# A helix and a strand against 8-oxo-dGTP diphosphatase

A tryptophan, with its broad aromatic ring, sits on one strand of our site on 8-oxo-dGTP diphosphatase, a bacterial enzyme. A second strand and a helix lie nearby, and a 63-residue minibinder reaches across all three.

Target: MQKVTAGLLVREGRVLIALRKAGKHMGRKWEFPGGKIQPGESPEECLRRELAEELDIEARIGGLVGTARWSNGVVDLEILLYRAEYLSGSFTLHDHEALAWVAPGQLESYDLADSDRELARQAINALQP

Starting binder: QEETIRELRAIYEIFRKAAANGGGEVIFNLKSMSPAAREFYYALKKSPPEDYERIFREFLRRQ

Here is the predicted structure of the unmutated complex.
């Protein structure tokens, strides 16, 4: 089971999702930004690194919000969704085609990757007053 | 050209969806955009949502 982190960034009541680049085997799908945990890396270290690499931002990593699993029969992933607080940076995109700040109630209207759809439901629950 | 038109439409639909869903900010990766798409992106970014369709049609006519 490979572990992957994803970040739940919240700004003014909206959450950040990112559009994956078009590829031969995958259409454009929206996701919470993040990536694979490397050997010797904590989930917090991983997510901080991935947000810096993908988006050119510095973030403080908070608590675990939820988890999801994904499998294609060869690879099994566990995706760990963490709250992330934006501190600084430009949101310059290196790995994605677009970003959107989306009200939680509208997350499910986006074409989310399968695992991210489950994470979105968990995020919506966590963000309810 | 058909690829540029698809690119413009993709940008337009993302901006239109954001506007319909409460107006959250949209940011695009400029490195992968054609010159026409980049110009269109900036035109939408500085404009109110009620102008999006007019701007989109104008850019389509240029293609």
């Amino acid at each position: 089971m490979q572990k992957v982190t994803a970040g739940l960034l919240v700004r003014e009541g909206r959450v950040l999702i990112a559009l994956r680049k078009a590829g031969k085997h995958m259409g454009r799908k929206w996701e919470f930004p993040g990536g694979k945990i490397q050997p010797g890396e904590s989930p917090e270290e991983c997510l901080r690194r991935e947000l810096a690499e993908e988006l050119d931002i510095e973030a403080r990593i908070g608590g675990l919000v939820g988890t999801a699993r994904w499998s294609n029969g060869v690879v099994d992933l566990e995706i760990l969704l963490y709250r992330a607080e934006y501190l600084s940076g430009s949101f310059t995109l290196h790995d994605h085609e677009a970003l959107a700040w989306v009200a939680p109630g509208q997350l499910e209207s986006y074409d989310l990757a399968d695992s991210d759809r489950e994470l979105a439901r968990q995020a919506i629950n966590a963000l309810q007053p | 050209q058909e690829e540029t038109i698809r690119e413009l439409r993709a940008i337009y639909e993302i901006f239109r969806k954001a506007a319909a869903n409460g107006g959250g900010e949209v940011i695009f990766n400029l490195k992968s955009m054609s010159p026409a798409a980049r110009e269109f992106y900036y035109a939408l970014k500085k404009s109110p949502p009620e102008d999006y369709e007019r701007i989109f049609r104008e850019f389509l006519r240029r293609q």

That tryptophan is the target's Trp30, and the binder's first helix rests against it. The binder's strand pairs with the target strand running from Glu97 to Trp101.

All structures and binding effects here are computed, not measured. Each variant makes replacements in the incumbent, the best binder so far, and is compared with it.

## The first helix and the neighboring strand

What does Ala10Glu + Ile14Gln + Lys17Val + Gly22Glu do?

Result: The variant is expected to be a much weaker binder, and cannot be placed reliably. In the incumbent, Ile14 covers target Trp30, Lys17 hydrogen-bonds to target Ser109, and Gly22's backbone bonds to target Arg14. Glutamine is a more polar partner for the ring and valine has no side-chain donor, so either could contribute.

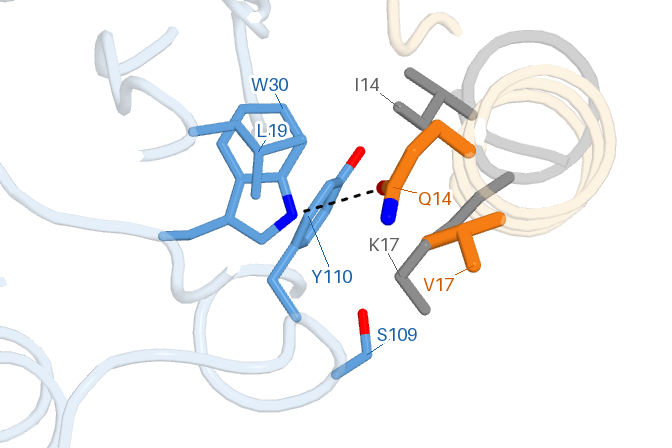
Lys17Val and Ile14Gln near target Trp30, Ser109 and Tyr110, with old side chains gray, new ones orange and target residues blue. Each close-up shows one of several predicted models, with close polar atoms joined by dashes; only those that persist from model to model count as bonds in the text.

How does Lys17Gln + Gly24Ser + Val26Ala + Phe28Tyr fare?

Result: The modelled interaction gets far weaker, leaving the pose uncertain. Glutamine can hydrogen-bond, but lacks the reach and charge Lys17 brings to target Ser109. Serine may also restrict the loop at Gly24.

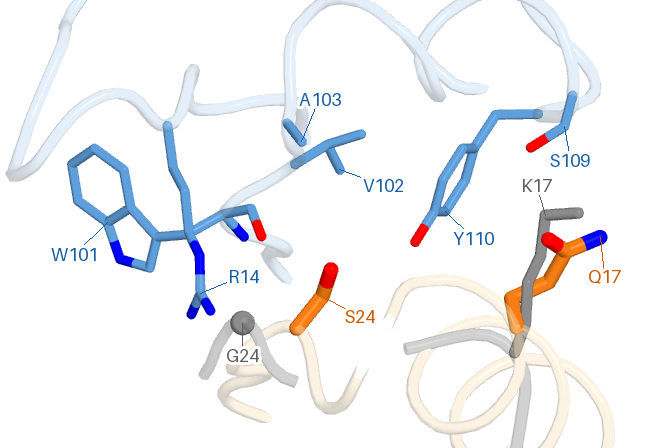
Lys17Gln and Gly24Ser near target Arg14, Trp101, Ser109 and Tyr110.

What about Ala18Glu + Asn21His + Glu25Met + Phe28Tyr?

Result: The set is predicted to be strongly deleterious. His21 gains a hydrogen bond to target Gln106, but Met25 gives up the salt bridge to target Arg11, and Tyr28 only grazes target Ala98. The bonds from Gly22 to target Arg14 and Lys31 to target His94 also vanish. The losses apparently outweigh the gains.

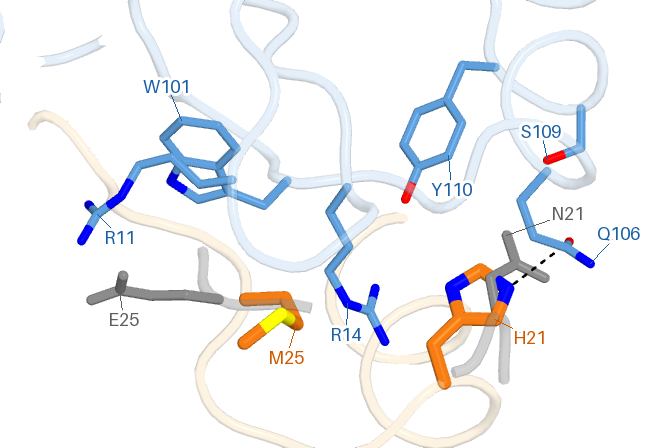
Glu25Met and Asn21His near target Arg11, Arg14, Trp101 and Gln106.

What happens with Ala10Leu + Glu13Leu + Met33Leu + Tyr42Arg?

Result: This variant is expected to be a stronger binder and becomes the incumbent. Leu10 lies against target Arg28, which alanine only brushed, plausibly using the nonpolar part of arginine's side chain. The other replacements make no lasting target contact, and Lys31's bond to target His94 drops out. No single change can take the credit.

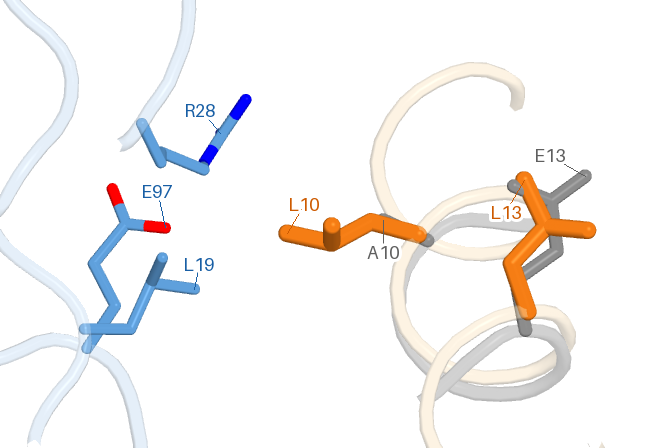
Ala10Leu and Glu13Leu with target Leu19, Arg28 and Glu97.

## The strand pairing and its supports

What does Phe28Met do alone?

Result: It is predicted to be beneficial and is carried forward. Methionine sits against target Ala98, as phenylalanine did, while Leu10 eases away from target Arg28. The contacts do not explain the gain, though a flexible chain may fit here better than a ring.

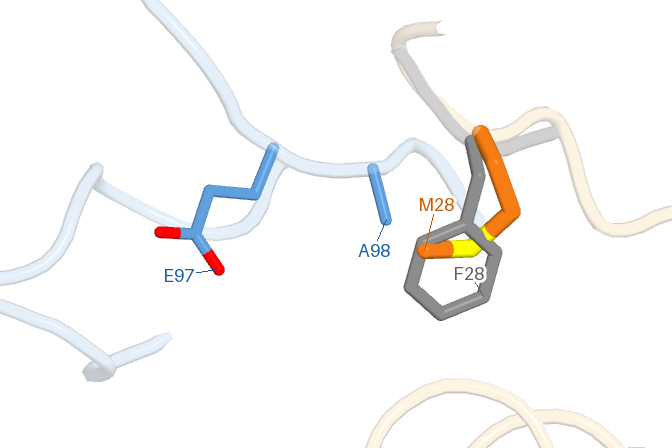
Phe28Met beside target Glu97 and Ala98.

Where does Leu10Val + Lys17Glu + Glu25Asp + Asn29Leu lead?

Result: A much weaker binder is expected, with no dependable placement. Asn29's side chain hydrogen-bonds to the backbone of target Leu93 and His96, which leucine cannot do. Position 17 also reverses its charge, and Asp25 has less reach toward target Arg11.

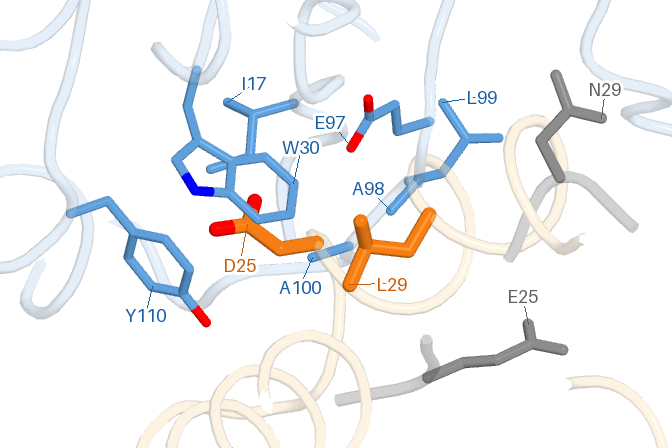
Asn29Leu and Glu25Asp, laid onto the earlier design's pose, with target Glu97, Ala98, Leu99 and Ala100.

And Gly23Asn + Glu25Arg + Val26Ala + Ile27Glu?

Result: The modelled interaction gets much weaker. The backbone bonds to target Leu99 and Trp101 survive, but Glu27 loses isoleucine's contact with target Phe91, and Arg25 trades the salt bridge for contact with target Trp101. A charge on a greasy patch, and an arginine near target Arg11, are both plausible costs.

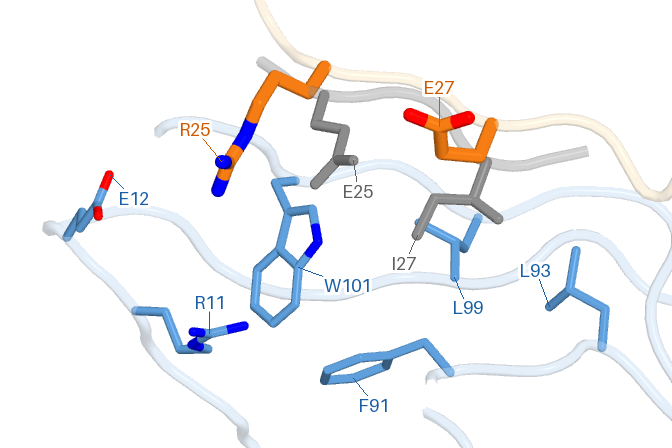
Ile27Glu and Glu25Arg near target Arg11, Phe91, Leu99 and Trp101.

How does Lys17Met + Asn21Thr + Ile27Tyr + Met28Gln compare?

Result: These replacements are predicted to be highly deleterious, and the pose is unresolved. Methionine cannot reproduce Lys17's hydrogen bonds to target Ser109. Tyrosine may crowd Ile27's spot against target Phe91 and Leu99, while glutamine offers a polar tip to target Ala98.

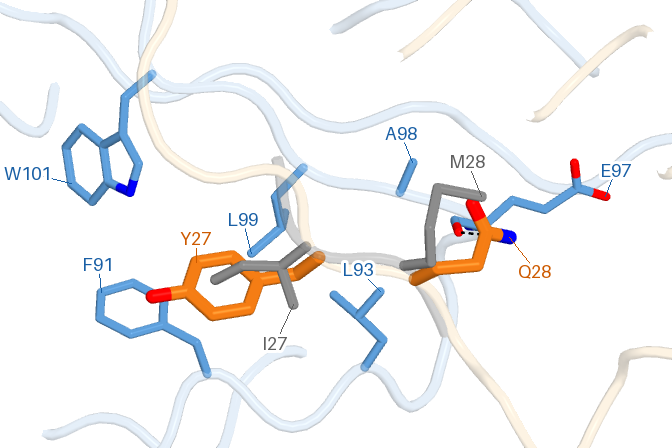
Ile27Tyr and Met28Gln near target Phe91, Ala98 and Leu99.

## The start of the first helix

What does Glu3Arg change?

Result: It is predicted to be neutral, so the incumbent stays. Neither side chain holds a contact with the target, which probably explains why reversing the charge matters so little.

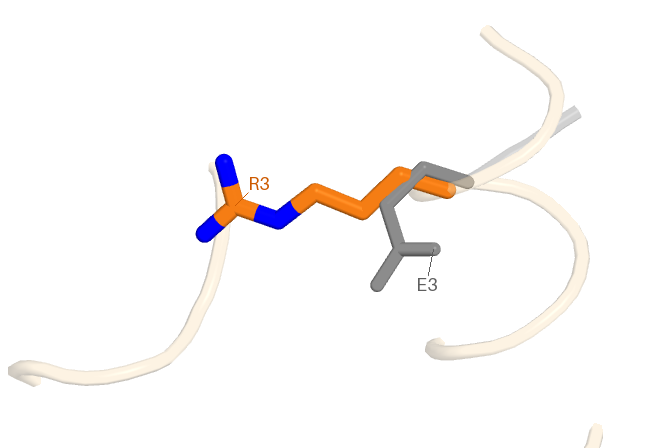
Glu3Arg, with no target residue close enough to draw.

## The strand and the loops on either side

What comes of Lys17His + Asn21Glu + Ile27Val + Asn29Asp?

Result: The variant is expected to bind far more weakly, and its position is uncertain. Aspartate keeps Asn29's shape but loses the amide donor, which likely matters against the backbone of target Leu93 and His96. Valine also offers less surface to target Phe91.

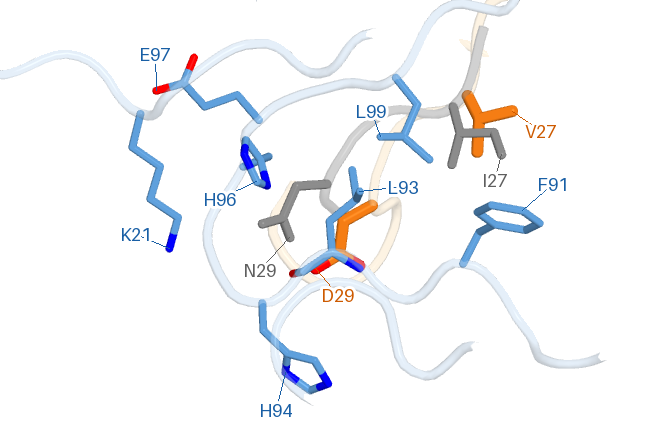
Asn29Asp and Ile27Val near target Phe91, Leu93, His96 and Leu99.

How about Gly24Asn + Glu25Lys + Asn29Pro + Lys31Arg?

Result: The modelled interaction weakens sharply, without a trustworthy pose. Proline has neither Asn29's side-chain amide nor a backbone NH, so it may disrupt the pairing at target Glu97. Lys25 brings positive charge toward target Arg11.

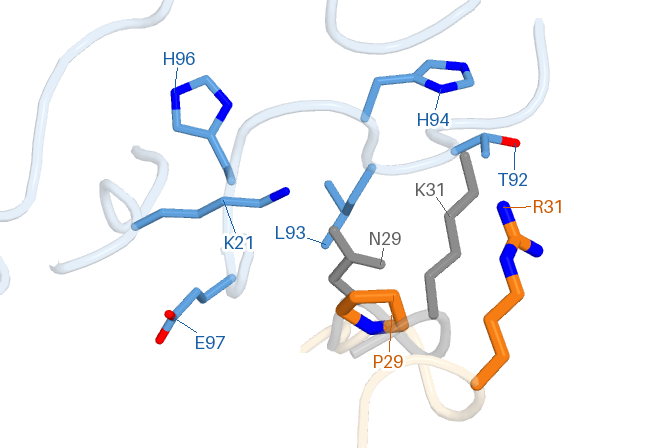
Asn29Pro and Lys31Arg near target Leu93, His94, His96 and Glu97.

What is the effect of Ile14Met + Gly24Lys + Glu25Gln + Ile27Met?

Result: It is predicted to be very deleterious, with no clear binding arrangement. The isoleucines meet target Trp30, Phe91 and Leu99. Methionine is nonpolar too, so branched shape may matter, although the loop's lost glycine and negative charge could equally be responsible.

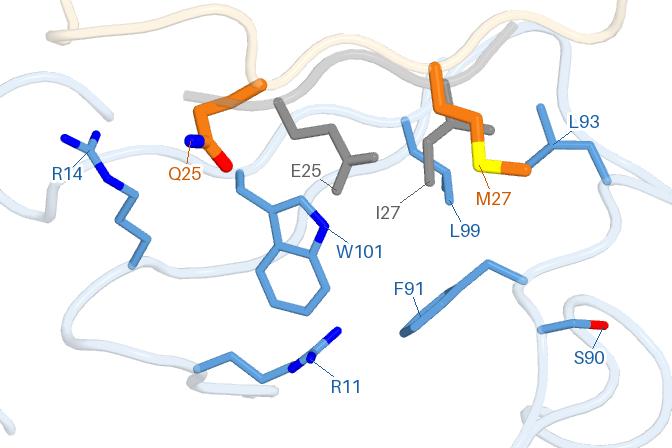
Ile27Met and Glu25Gln near target Arg11, Phe91, Leu99 and Trp101.

What follows from Asn21Ser + Glu25Gln + Val26Leu + Lys31His?

Result: Expect a far weaker binder, one that cannot be positioned with confidence. Serine has less surface than Asn21 for target Gln106, and neutral Gln25 cannot form a salt bridge with target Arg11. Histidine may not replace Lys31's bond to target His94, which this incumbent has regained.

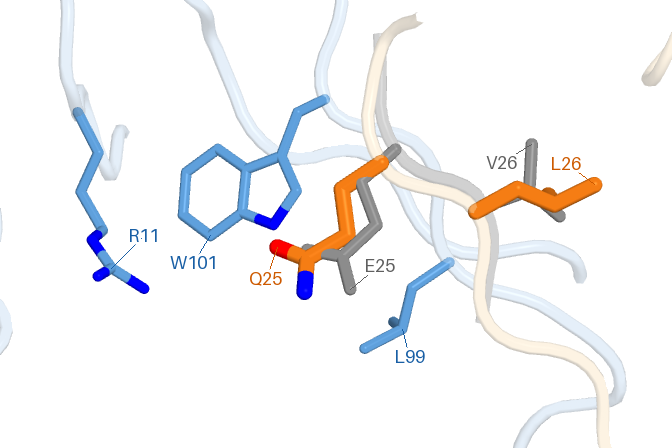
Glu25Gln and Val26Leu near target Arg11, Leu99 and Trp101.

How does Ala18Glu + Asn21Thr + Gly22Gln + Gly24Ile perform?

Result: The modelled interaction gets a great deal weaker, and the pose is doubtful. Gly22 and Gly24 sit in the loop from helix to strand, beside target Arg14. Glycine allows backbone angles that other residues resist, so replacing both may distort this connection.

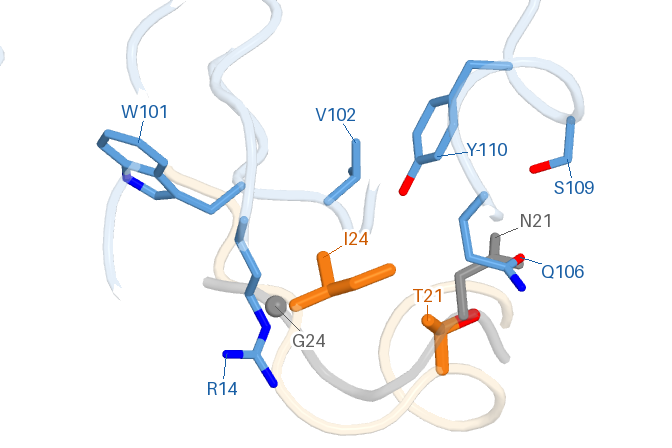
Asn21Thr and Gly24Ile near target Arg14, Trp101 and Gln106.

What about Lys17Arg + Asn21Ile + Glu25Ala + Ile27Leu?

Result: Together they are predicted to be severely deleterious, and no reliable complex emerges. Arginine keeps Lys17's charge and leucine keeps Ile27's size, but their shapes may not suit target Ser109 and Leu99. Alanine also removes the charge facing target Arg11.

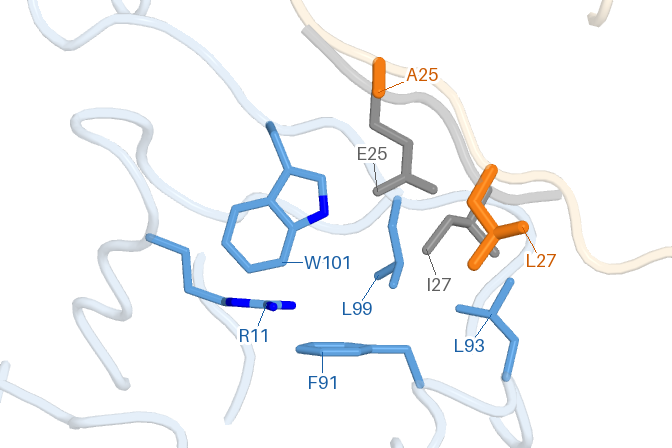
Ile27Leu and Glu25Ala near target Arg11, Phe91 and Leu99.

What does Lys17Met + Val26Tyr + Asn29Phe + Lys31Glu bring?

Result: A much weaker binder is expected, with an unsettled pose. The side chains that hydrogen-bond to target Ser109, Leu93, His96 and His94 all give way to non-donors, a likely cause.

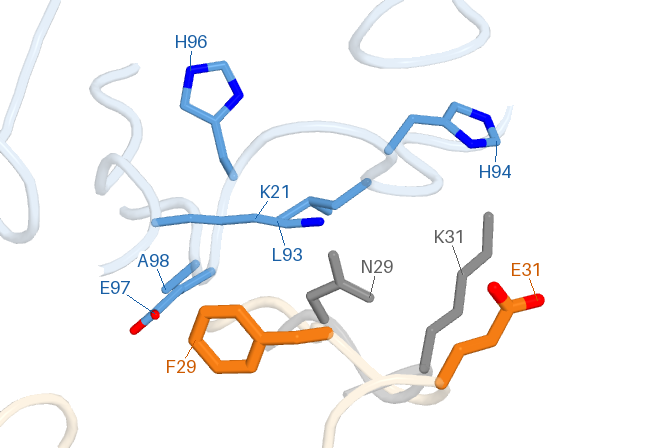
Asn29Phe and Lys31Glu, laid onto the earlier design's pose, near target Leu93, His94 and His96.

And what does Arg6Glu + Lys31Arg + Ser32Leu + Ile55Leu do?

Result: The modelled interaction gets stronger, and all four replacements are kept. Leu32 settles against target Lys21 and Glu97, where serine had no lasting contact, and Leu10 now meets target Leu19. Arg31 only skims target His94 instead of bonding to it, while Glu6 and Leu55 make no persistent target contact. Added nonpolar contact may explain the gain, but no variant isolates it.

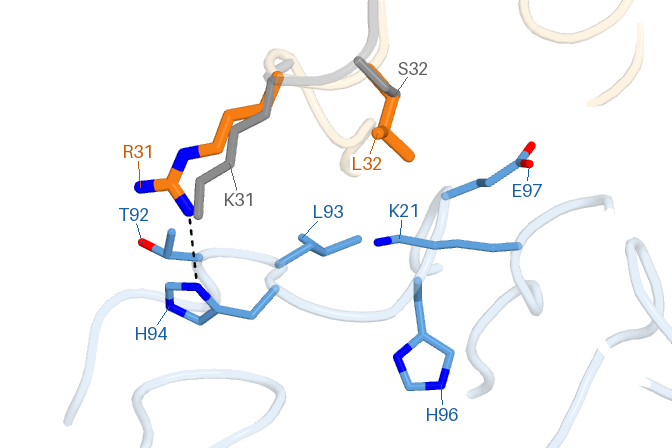
Lys31Arg and Ser32Leu near target Lys21, His94 and Glu97.

## What this target wants

That variant is the best overall, predicted to be a far stronger binder than the start, with a confidently modelled interface. It carries Arg6Glu + Ala10Leu + Glu13Leu + Phe28Met + Lys31Arg + Ser32Leu + Met33Leu + Tyr42Arg + Ile55Leu.

Final binder: QEETIEELRLIYLIFRKAAANGGGEVIMNLRLLSPAAREFYRALKKSPPEDYERLFREFLRRQ

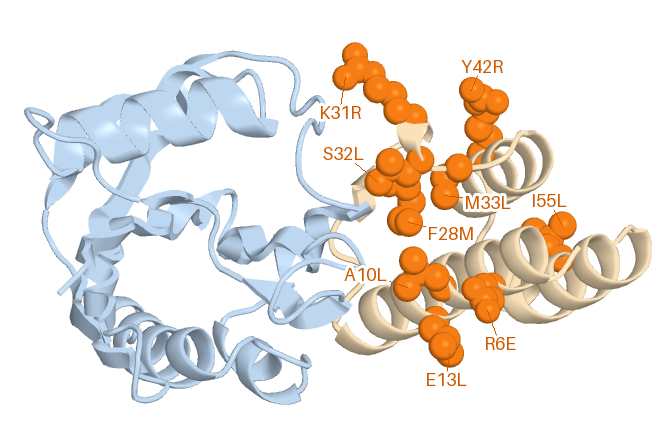
The final complex, target pale blue and binder pale orange, with side chains that differ from the start as orange spheres.

The predictions favor preserving the backbone pairing of binder positions 25, 27 and 29 with target Trp101, Leu99 and Glu97. Around it, they favor branched, nonpolar Ile14 and Ile27 against target Trp30 and Leu99, the donors Lys17 and Asn29 toward the target backbone, Asn21 beside target Gln106, and a glycine-rich loop. Glu25 is worth keeping, although its salt bridge is absent from the final model.

The predicted gains come with methionine at 28, the only beneficial replacement tested alone, and with leucines at 10 and 32, which extend the nonpolar contact.

The predictions argue against charge at 27, positive charge at 25, bulky loop residues, and losing the donors at 17 and 29. These warnings all come from combined replacements, so each one remains an inference.